# Editing an antibody Fv against a Brucellaceae NUDIX hydrolase

Target, a Brucellaceae NUDIX hydrolase: MAVFSKPVLKAMIYVTSPQGVLVFEEPASLHIGLQVPGGTIELGEDPLIAAGRELHEETGLTADKPLAFLGTIDFRLKEGDEEYTMRRYYYHAAFQGTYPESWEHHELHACDGSGPILFRLFWLPYESARQRLGHGMAELLHHIRL

Starting Fv, with VH and VL each numbered sequentially: VH: QVQLVQSGAEVKKPGSSVKVSCKASGGTFGNSSVSWVRQAPGQGLEWMGWIRPVSGRANYAQKFQGRVIITADESSNTAYMELNSLKSEDTAVYYCAKLSFEDYSDGVYTEIDALDIWGQGTMVTVSS VL: DIVLTQTPLSLPVSLGDQASISCRSSQSLLHSDGKTYLHWYLQKPGQSPKLLIYKVSNRFSGVPDRFSGSGSGTDFTLKISRVEAEDLGVYFCSQLGDYSIITFGAGTKLELK

Structure prediction before any mutation:
């Protein structure tokens, strides 16, 4: 069994509004659970810049203020006999408007060369997001001031 | 450990409806989807549909479209399957089953993506 | 829908025999993410199905190492190196792919001769 020596760098964004915490699903993929916006930090890319880019790519939203850095978590994933580490940089984007209860967005910049991915975005109350986010994505949600 | 606990056996007349419940005990459904699968006596497994309780999105097998309604109540950690216009061929054991995206042990996540937890089954008998 | 064809439908064995069950898919189960969502379940008499093997070859927690899964594309095999009494029952293959639906094979009954 081999373990990767270098983590894959990811930017993750907790998006909040008066309606709650923004999550998304992939409607075409029943085996993928609820997530927060995020994605791979590209080679040489600043994590904050990556967070803003991924926020826009996955939600269509753009923050008016700099995103607030919350911390870094290493997420360890085993696939078969191999273990991978994702180093997740977590950010907070607070929005103050009223938004649709849900909307759809296509991610146009898939790094693996696949076509656009359809996302369905919607808001959850804080406690529901904390309990229901998968893939370890709720790890720093407790840092959000409500 | 999460367990799925289903409602009890039912005897129904043709033309009626049945609603089977599936409660997550010892935890929540979390980020899972819940499927309903039935098995007629001596027969194989037949997938009926699924729901992601947190979003309320449900999808149905074509055979059951129009006769089955799958719902979830997040506050009670319970999923439901309602089958309408019952016929004798609907006599079966009805299972709920949770699809887990991941398992966590000793600081490491493992992606499962399979129906890893099944309810005990609910016998529904349709007879005149 | 993707059709899964299991062979044989009935597999009589003696305890200690090796057993082999085939599952063939009507189309490739290779997902665009490079994974294959082909699973095996065992249903013992009077019980709910239980997950045995996930994603072709991964044993679920608590499953003995005498069980192994293999295959790719459209052809998959479950093997039991030495059948024990608790292995008797019906084995189902199942797939979960890009179409957001689940299908099952018809099942293979592993039973004593």
């Amino acid at each position: 069994m081999a373990v990767f020596s270098k983590p894959v760098l990811k930017a993750m964004i907790y998006v909040t509004s008066p309606q709650g915490v923004l999550v998304f699903e992939e409607p075409a993929s029943l085996h993928i659970g609820l997530q927060v916006p995020g994605g791979t930090i590209e080679l040489g890319e600043d994590p904050l810049i990556a967070a803003g880019r991924e926020l826009h790519e996955e939600t269509g939203l753009t923050a008016d203020k700099p995103l607030a850095f919350l911390g870094t978590i290493d997420f360890r994933l085993k696939e078969g006999d191999e273990e991978y580490t994702m180093r997740r940089y977590y950010y907070h984007a607070a929005f103050q408007g009223t938004y649709p209860e849900s909307w759809e967005h296509h991610e146009l910049h898939a790094c693996d060369g696949s076509g656009p991915i359809l996302f369905r975005l919607f808001w959850l109350p804080y406690e529901s997001a904390r309990q229901r986010l998968g893939h370890g994505m709720a790890e720093l949600l407790h840092h959000i001031r409500l | 450990q999460v367990q799925l606990v289903q409602s009890g056996a039912e005897v129904k007349k043709p033309g009626s409806s049945v609603k089977v419940s599936c409660k997550a005990s010892g935890g929540t459904f979390g980020n899972s989807s819940v499927s309903w699968v039935r098995q007629a006596p001596g027969q194989g497994l037949e997938w009926m549909g699924w729901i992601r309780p947190v979003s309320g999105r449900a999808n149905y097998a074509q055979k059951f479209q129009g006769r089955v309604i799958i719902t979830a109540d997040e506050s009670s950690n319970t999923a439901y399957m309602e089958l309408n216009s019952l016929k004798s061929e609907d006599t079966a054991v009805y299972y709920c089953a949770k699809l887990s995206f991941e398992d966590y042990s000793d600081g490491v996540y493992t992606e499962i993506d399979a129906l890893d937890i099944w309810g005990q089954g609910t016998m529904v008998t349709v007879s005149s | 829908d993707i059709v899964l064809t299991q062979t044989p439908l009935s597999l009589p064995v003696s305890l200690g025999d090796q057993a082999s069950i085939s599952c063939r898919s009507s189309q490739s189960l290779l997902h665009s993410d490079g994974k294959t969502y082909l699973h095996w379940y065992l249903q013992k008499p009077g019980q709910s199905p239980k997950l045995l093997i996930y994603k072709v070859s991964n044993r679920f927690s608590g499953v003995p190492d005498r069980f192994s899964g293999s295959g790719s594309g459209t052809d998959f095999t479950l093997k039991i190196s030495r059948v024990e009494a608790e292995d008797l029952g019906v084995y189902f293959c199942s797939q979960l792919g890009d179409y957001s639906i689940i299908t099952f094979g018809a099942g293979t009954k592993l039973e004593l001769k």

All structures and changes in binding were predicted, not measured.

## Step 1: VH R57T and D113N

Applied to the starting baseline, these edits were predicted to favor binding. VH Arg57, in CDR-H2, had formed a salt bridge with target Glu25 but sat near target Arg120. Threonine hydrogen-bonded to Glu25, kept contact with target Pro27 and reached target Leu30, plausibly with less repulsion. VH Asn113, in CDR-H3, lay against target His31 as aspartate had. Both edits were carried forward.

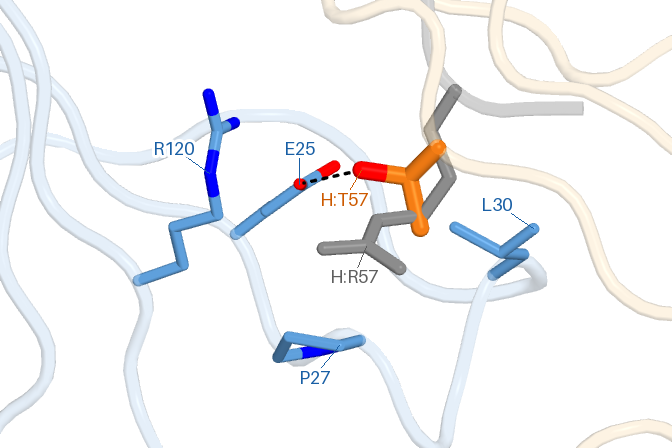
VH R57T near target Glu25, Pro27, Leu30 and Arg120, with the old side chain gray, the new orange and target residues blue. Each close-up shows one of several predicted models, with close polar atoms joined by dashes; the text counts only contacts that most of the models share.

## Step 2: VH N31Q and S33V

Per the model, binding after these CDR-H1 edits rose above the baseline. VH Asn31 had hydrogen-bonded to the backbone of target Arg132; the longer glutamine bonded to that of target Leu34 and touched both residues. VH Ser33 had only grazed target Leu30, whereas valine rested against it, a sensible hydrophobic pairing. Either edit could have helped, and both were kept.

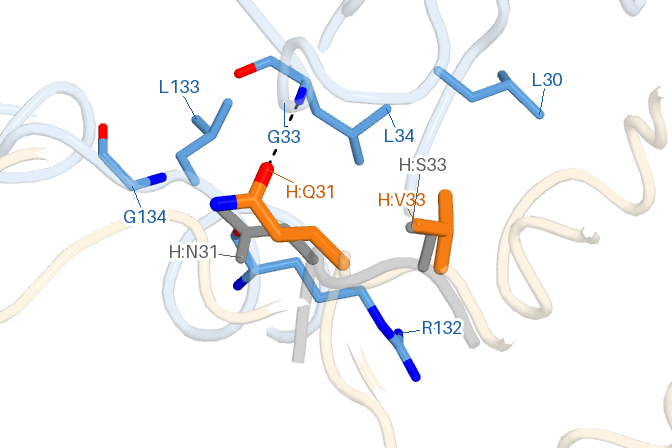
VH N31Q and S33V near target Leu30, Leu34 and Arg132.

## Step 3: VH F101I, VL H31T and Y99N

The binder bearing these edits outperformed the baseline in prediction. VH Phe101 had covered target His31, Ile32 and Gly33; isoleucine retained only His31. VL Asn99 largely withdrew from target Ala28, while VL position 31 had no lasting contact either way. Although VL Ser100 gained a hydrogen bond to Ala28's backbone, the contacts did not readily explain the improvement. All three edits joined the baseline.

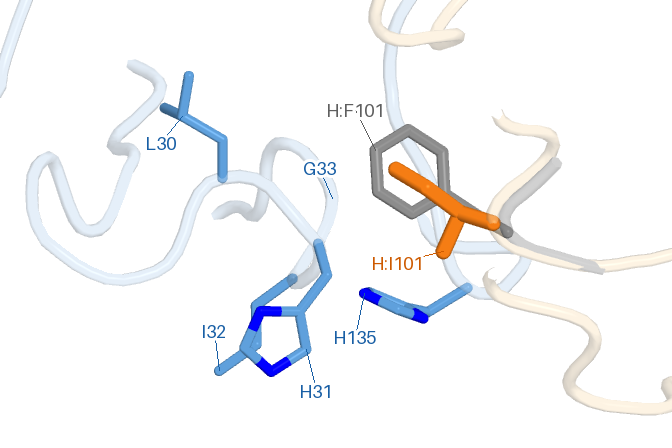
VH F101I near target His31, Ile32 and Gly33.

## Step 4: VH V54Q and VL D98Q

These edits were predicted to disfavor binding strongly and were dropped. VH Val54 had nestled against target Leu34, Leu124 and Arg132. Glutamine lost Leu124, and its polar amide probably suited this leucine-lined patch poorly. VL Gln98 preserved the backbone hydrogen bond to target Ser29.

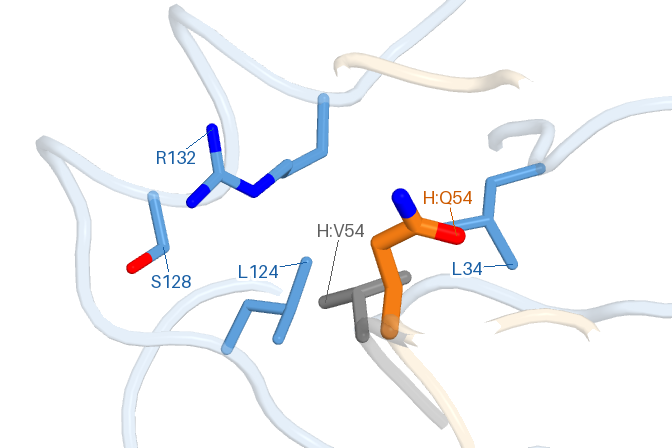
VH V54Q near target Leu34, Leu124 and Arg132.

## Step 5: VH V54I, T57Y and E102A

Modelled binding fell far below the baseline, which stayed in place. VH Ile54, though hydrophobic, lost both target leucines, hinting that size mattered too. VH Tyr57 kept target Pro27 but gave up the hydrogen bond to target Glu25. VH Ala102 could not replace glutamate's hydrogen bonds to target His135.

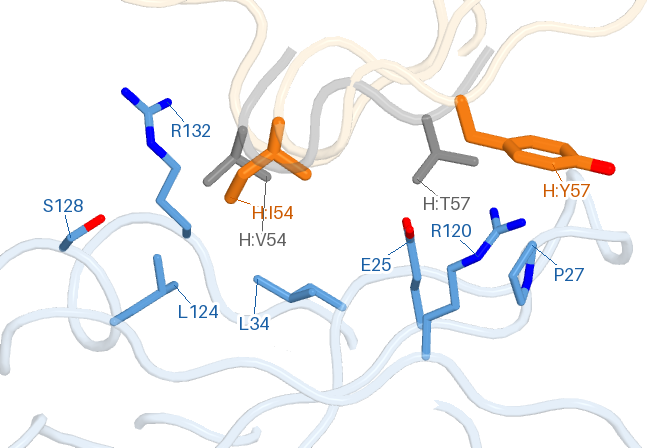
VH V54I and T57Y near target Glu25, Pro27, Leu34 and Leu124.

## Step 6: VH T57P and I101N

This binder underperformed the baseline by a wide predicted margin and was set aside. VH Pro57, lacking threonine's hydroxyl, only brushed target Glu25. VH Asn101 exchanged isoleucine's contact with target His31 for a hydrogen bond to the backbone of target Leu30. That bond apparently could not offset the losses.

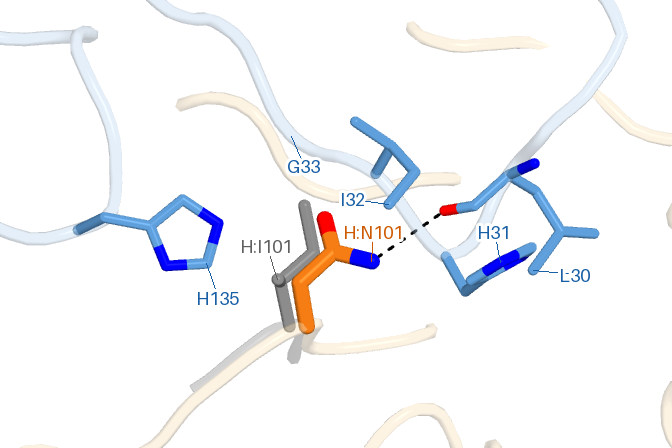
VH I101N near target Leu30 and His31.

## Step 7: VH V33P and T110Y, VL G97N

Applied to the baseline, these edits were predicted to be roughly binding-neutral and were not adopted. VH Pro33 preserved valine's nonpolar contact with target Leu30. VH Tyr110 merely skimmed target Leu77 and Lys78, and VL Asn97 target His31, like their predecessors. Larger side chains at these margins seemed to add little.

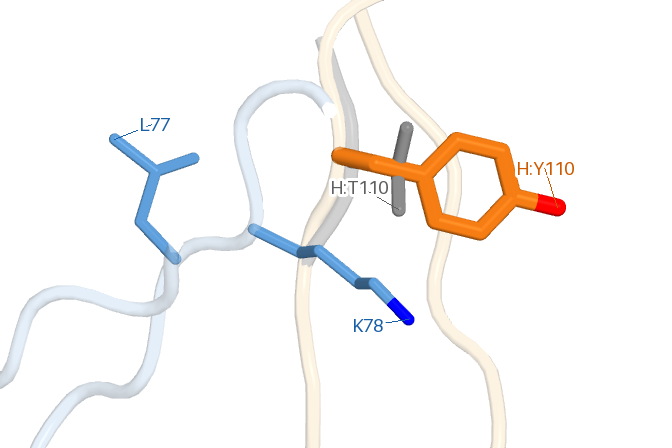
VH T110Y near target Leu77 and Lys78.

## Step 8: VH W50Y and N113D, VL G97T

Per the model, binding dropped steeply, so the baseline stood. VH Tyr50 still met target Leu30 and added a hydrogen bond to target Pro27's backbone. However, VH Asp113 lost asparagine's bond to the backbone of target His31, possibly because a carboxylate cannot donate one. VL Thr97 made no stable contact, and VH Arg52 loosened from target Leu30 and Leu34.

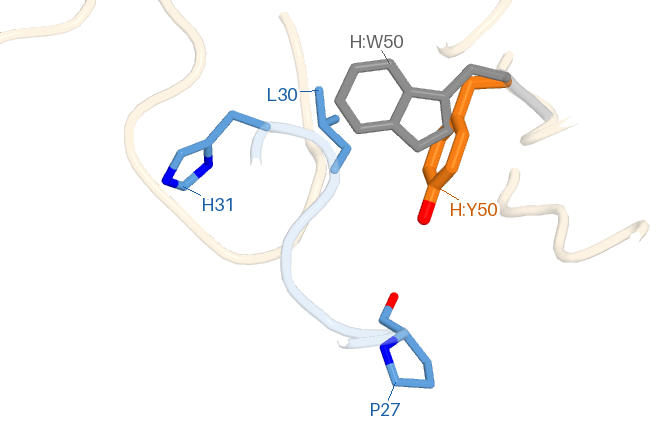
VH W50Y near target Pro27, Leu30 and His31.

## Step 9: VH S55N and V108P

This binder was predicted to fare far worse than the baseline and was discarded. VH Ser55 had hydrogen-bonded to target Glu25, and VH Val108 had lain along target Arg76, Leu77 and Lys78. The variant could not be placed reliably, leaving its contacts unknown. Proline may have distorted CDR-H3 where it paired with that target strand.

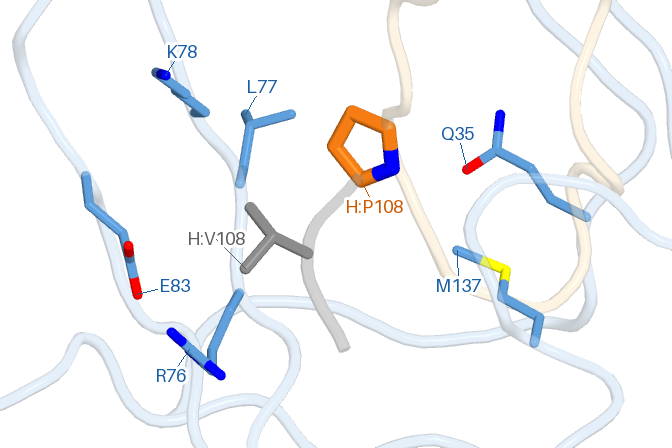
VH V108P, overlaid on the earlier pose, near target Arg76, Leu77 and Lys78.

## Step 10: VH Y109W and N113S, VL G97A

These edits were predicted to disfavor binding and were not kept. VH Trp109 retained tyrosine's backbone hydrogen bonds to target Arg76 and Lys78, and added contact with target Leu77 and His135. The shorter VH Ser113 lost its hold on target His31, VL Ala97 made no lasting contact, and VH Arg52 again lost packing. Those losses may have outweighed the larger ring's reach.

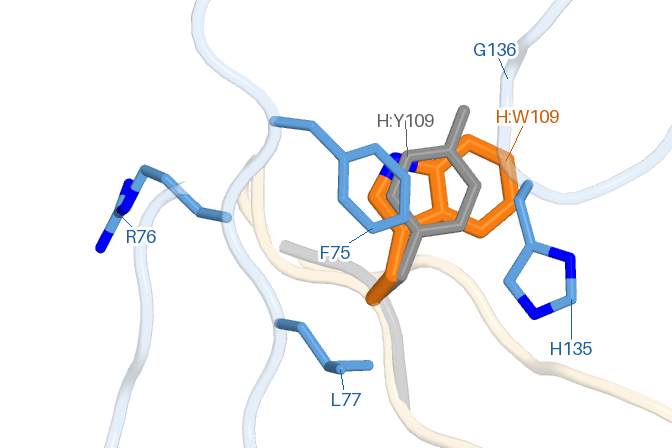
VH Y109W near target Phe75, Leu77 and His135.

## Step 11: VH I101R and V108S

Modelled binding moved sharply downward, and the baseline remained. The binder shifted on the target. VH Arg101 left target His31 and only grazed target Gly134 and His135, while VH Ser108 traded target residues 76–78 for Phe75. Replacing two branched hydrophobic side chains probably removed support for CDR-H3.

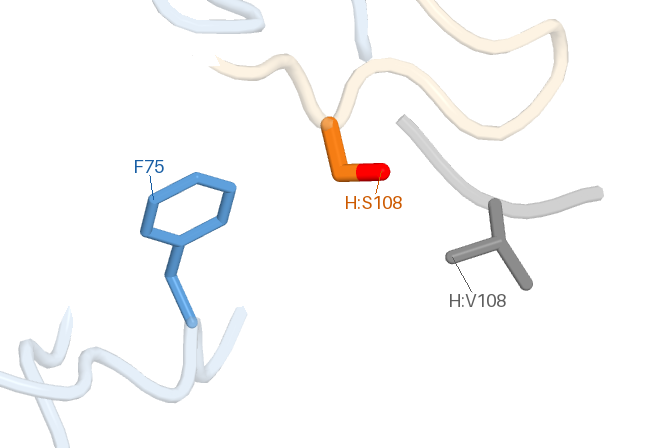
VH V108S near target Phe75, with the old binder overlaid on the new pose.

## Step 12: VH V108S and Y109D, VL S100H

This binder fell far short of the baseline in prediction and was dropped. The pose shifted, and neither VH Ser108 nor VH Asp109 held the target, so the strand pairing disappeared. Those backbone bonds may need hydrophobic support. VL His100, in CDR-L3, replaced serine's bonds to the backbone of target Ala28 and Leu30 with one to target Ser29.

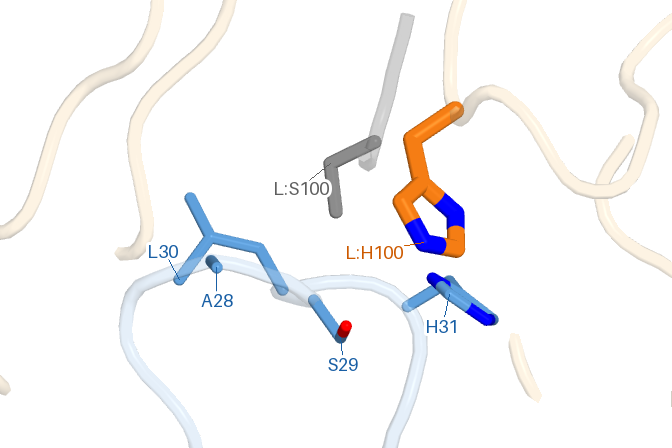
VL S100H near target Ala28, Ser29, Leu30 and His31.

## Step 13: VH G30L and S55N

These edits were predicted to weaken binding and were not adopted. VH Leu30 added contact with target Gln131 and Arg132, and VH Asn55 preserved serine's contacts with target Glu25 and Phe122. However, VH Arg52 lost packing against target Leu30, and VH Val54 against target Leu34. This milder outcome suggested, without isolating it, that proline was the larger problem in step 9.

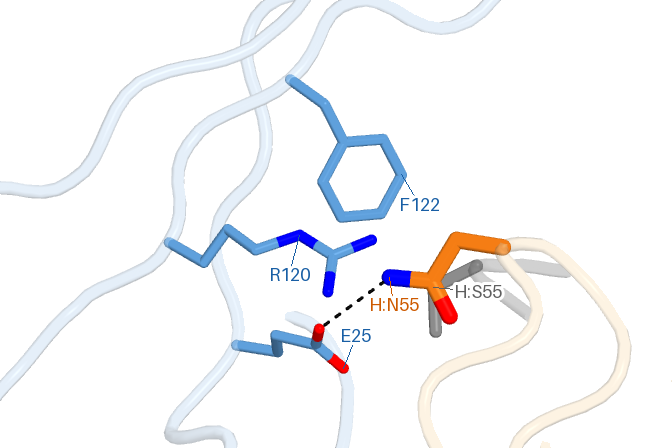
VH S55N near target Glu25, Arg120 and Phe122.

## Step 14: VH T28Y and Y109W, VL S100K

Per the model, binding sank well below the baseline, which was retained. VH Tyr28 gained contact with target Gln131 and Arg132, while VH Trp109 simply reproduced tyrosine's contacts. VL Lys100 bonded to target Pro27's backbone instead of those of target Ala28 and Leu30. Its length may have unsettled the fit around that loop, where VH Arg52 and Thr57 also lost packing.

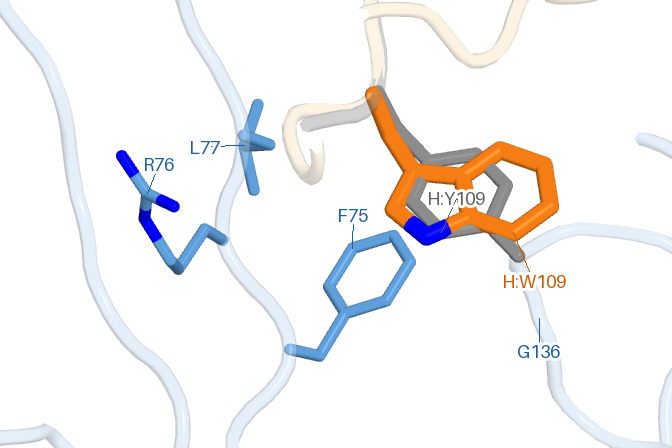
VH Y109W near target Phe75, Arg76 and Gly136.

## Step 15: VH R52T and S55V, VH Y109F

This binder heavily underperformed the baseline in prediction and was discarded. VH Arg52 had formed a salt bridge with target Glu25 and hydrogen bonds to the backbone of target Leu30 and Ile32; short, neutral threonine made none of these. VH Val55 kept target Phe122 but could not bond to Glu25. VH Phe109 preserved tyrosine's contacts, pointing to CDR-H2 as the likelier cause.

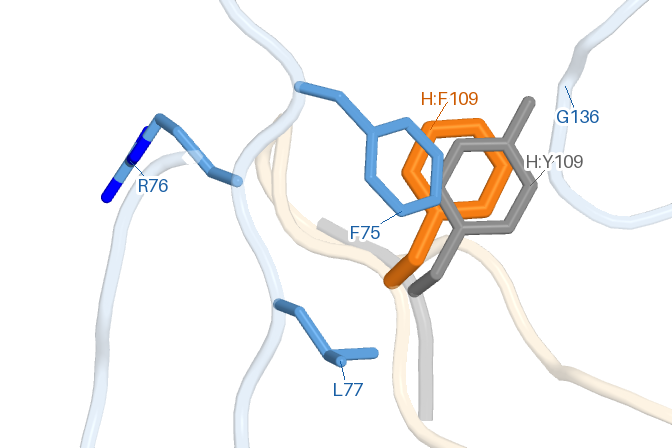
VH Y109F near target Phe75, Arg76 and Gly136.

## Step 16: VH V54P, T57Q and E102R

These edits were predicted to disfavor binding severely and were dropped. No trustworthy pose emerged. Proline might have bent CDR-H2, glutamine displaced the threonine that bonded to target Glu25, and arginine reversed the charge facing target His135. Their effects could not be separated.

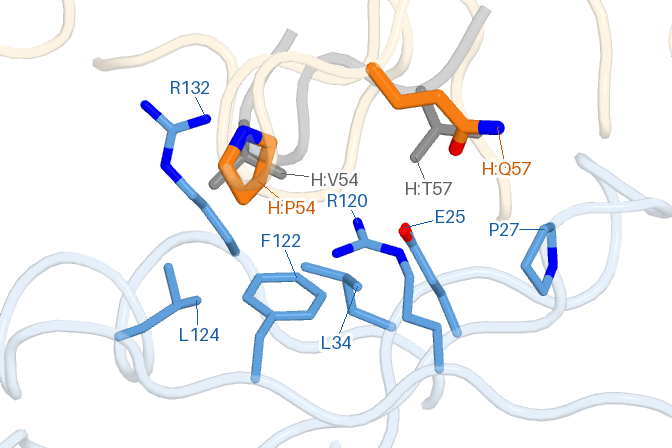
VH V54P and T57Q near target Glu25, Pro27, Leu34 and Leu124.

## The final design and what the target wants

The best design came from step 3 and carried VH N31Q, S33V, R57T, F101I and D113N with VL H31T and Y99N. It had a confidently modelled interface and was predicted to bind far better than the start.

Final sequence: VH: QVQLVQSGAEVKKPGSSVKVSCKASGGTFGQSVVSWVRQAPGQGLEWMGWIRPVSGTANYAQKFQGRVIITADESSNTAYMELNSLKSEDTAVYYCAKLSIEDYSDGVYTEINALDIWGQGTMVTVSS VL: DIVLTQTPLSLPVSLGDQASISCRSSQSLLTSDGKTYLHWYLQKPGQSPKLLIYKVSNRFSGVPDRFSGSGSGTDFTLKISRVEAEDLGVYFCSQLGDNSIITFGAGTKLELK

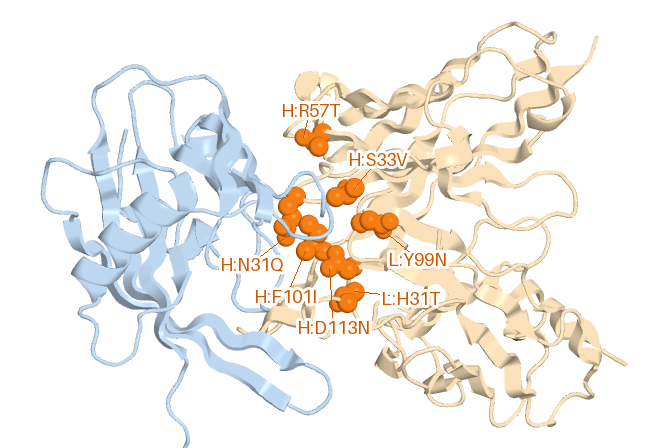
The final complex, with the target pale blue, the binder pale orange and side chains changed from the start as orange spheres.

Because edits came in groups, individual preferences remained inferences. Around target Glu25, the predictions favored arginine at VH 52 and small hydroxyl side chains at VH 55 and 57. They favored nonpolar cover for target Leu30 from VH 33 and Trp50, and compact VH Val54 against target Leu34 and Leu124. Target His31 suited VH Ile101 and Asn113, with VL Ser100 bonding to the nearby backbone. Target strand 75–78 suited valine and an aromatic ring at VH 108 and 109, and target His135 suited VH Glu102.

The predictions argued against proline at VH 54, 57 or 108, polar replacements at VH 54, 101 or 108, and bulk at VL 100. Extra peripheral contacts did not make up for disturbing these central ones.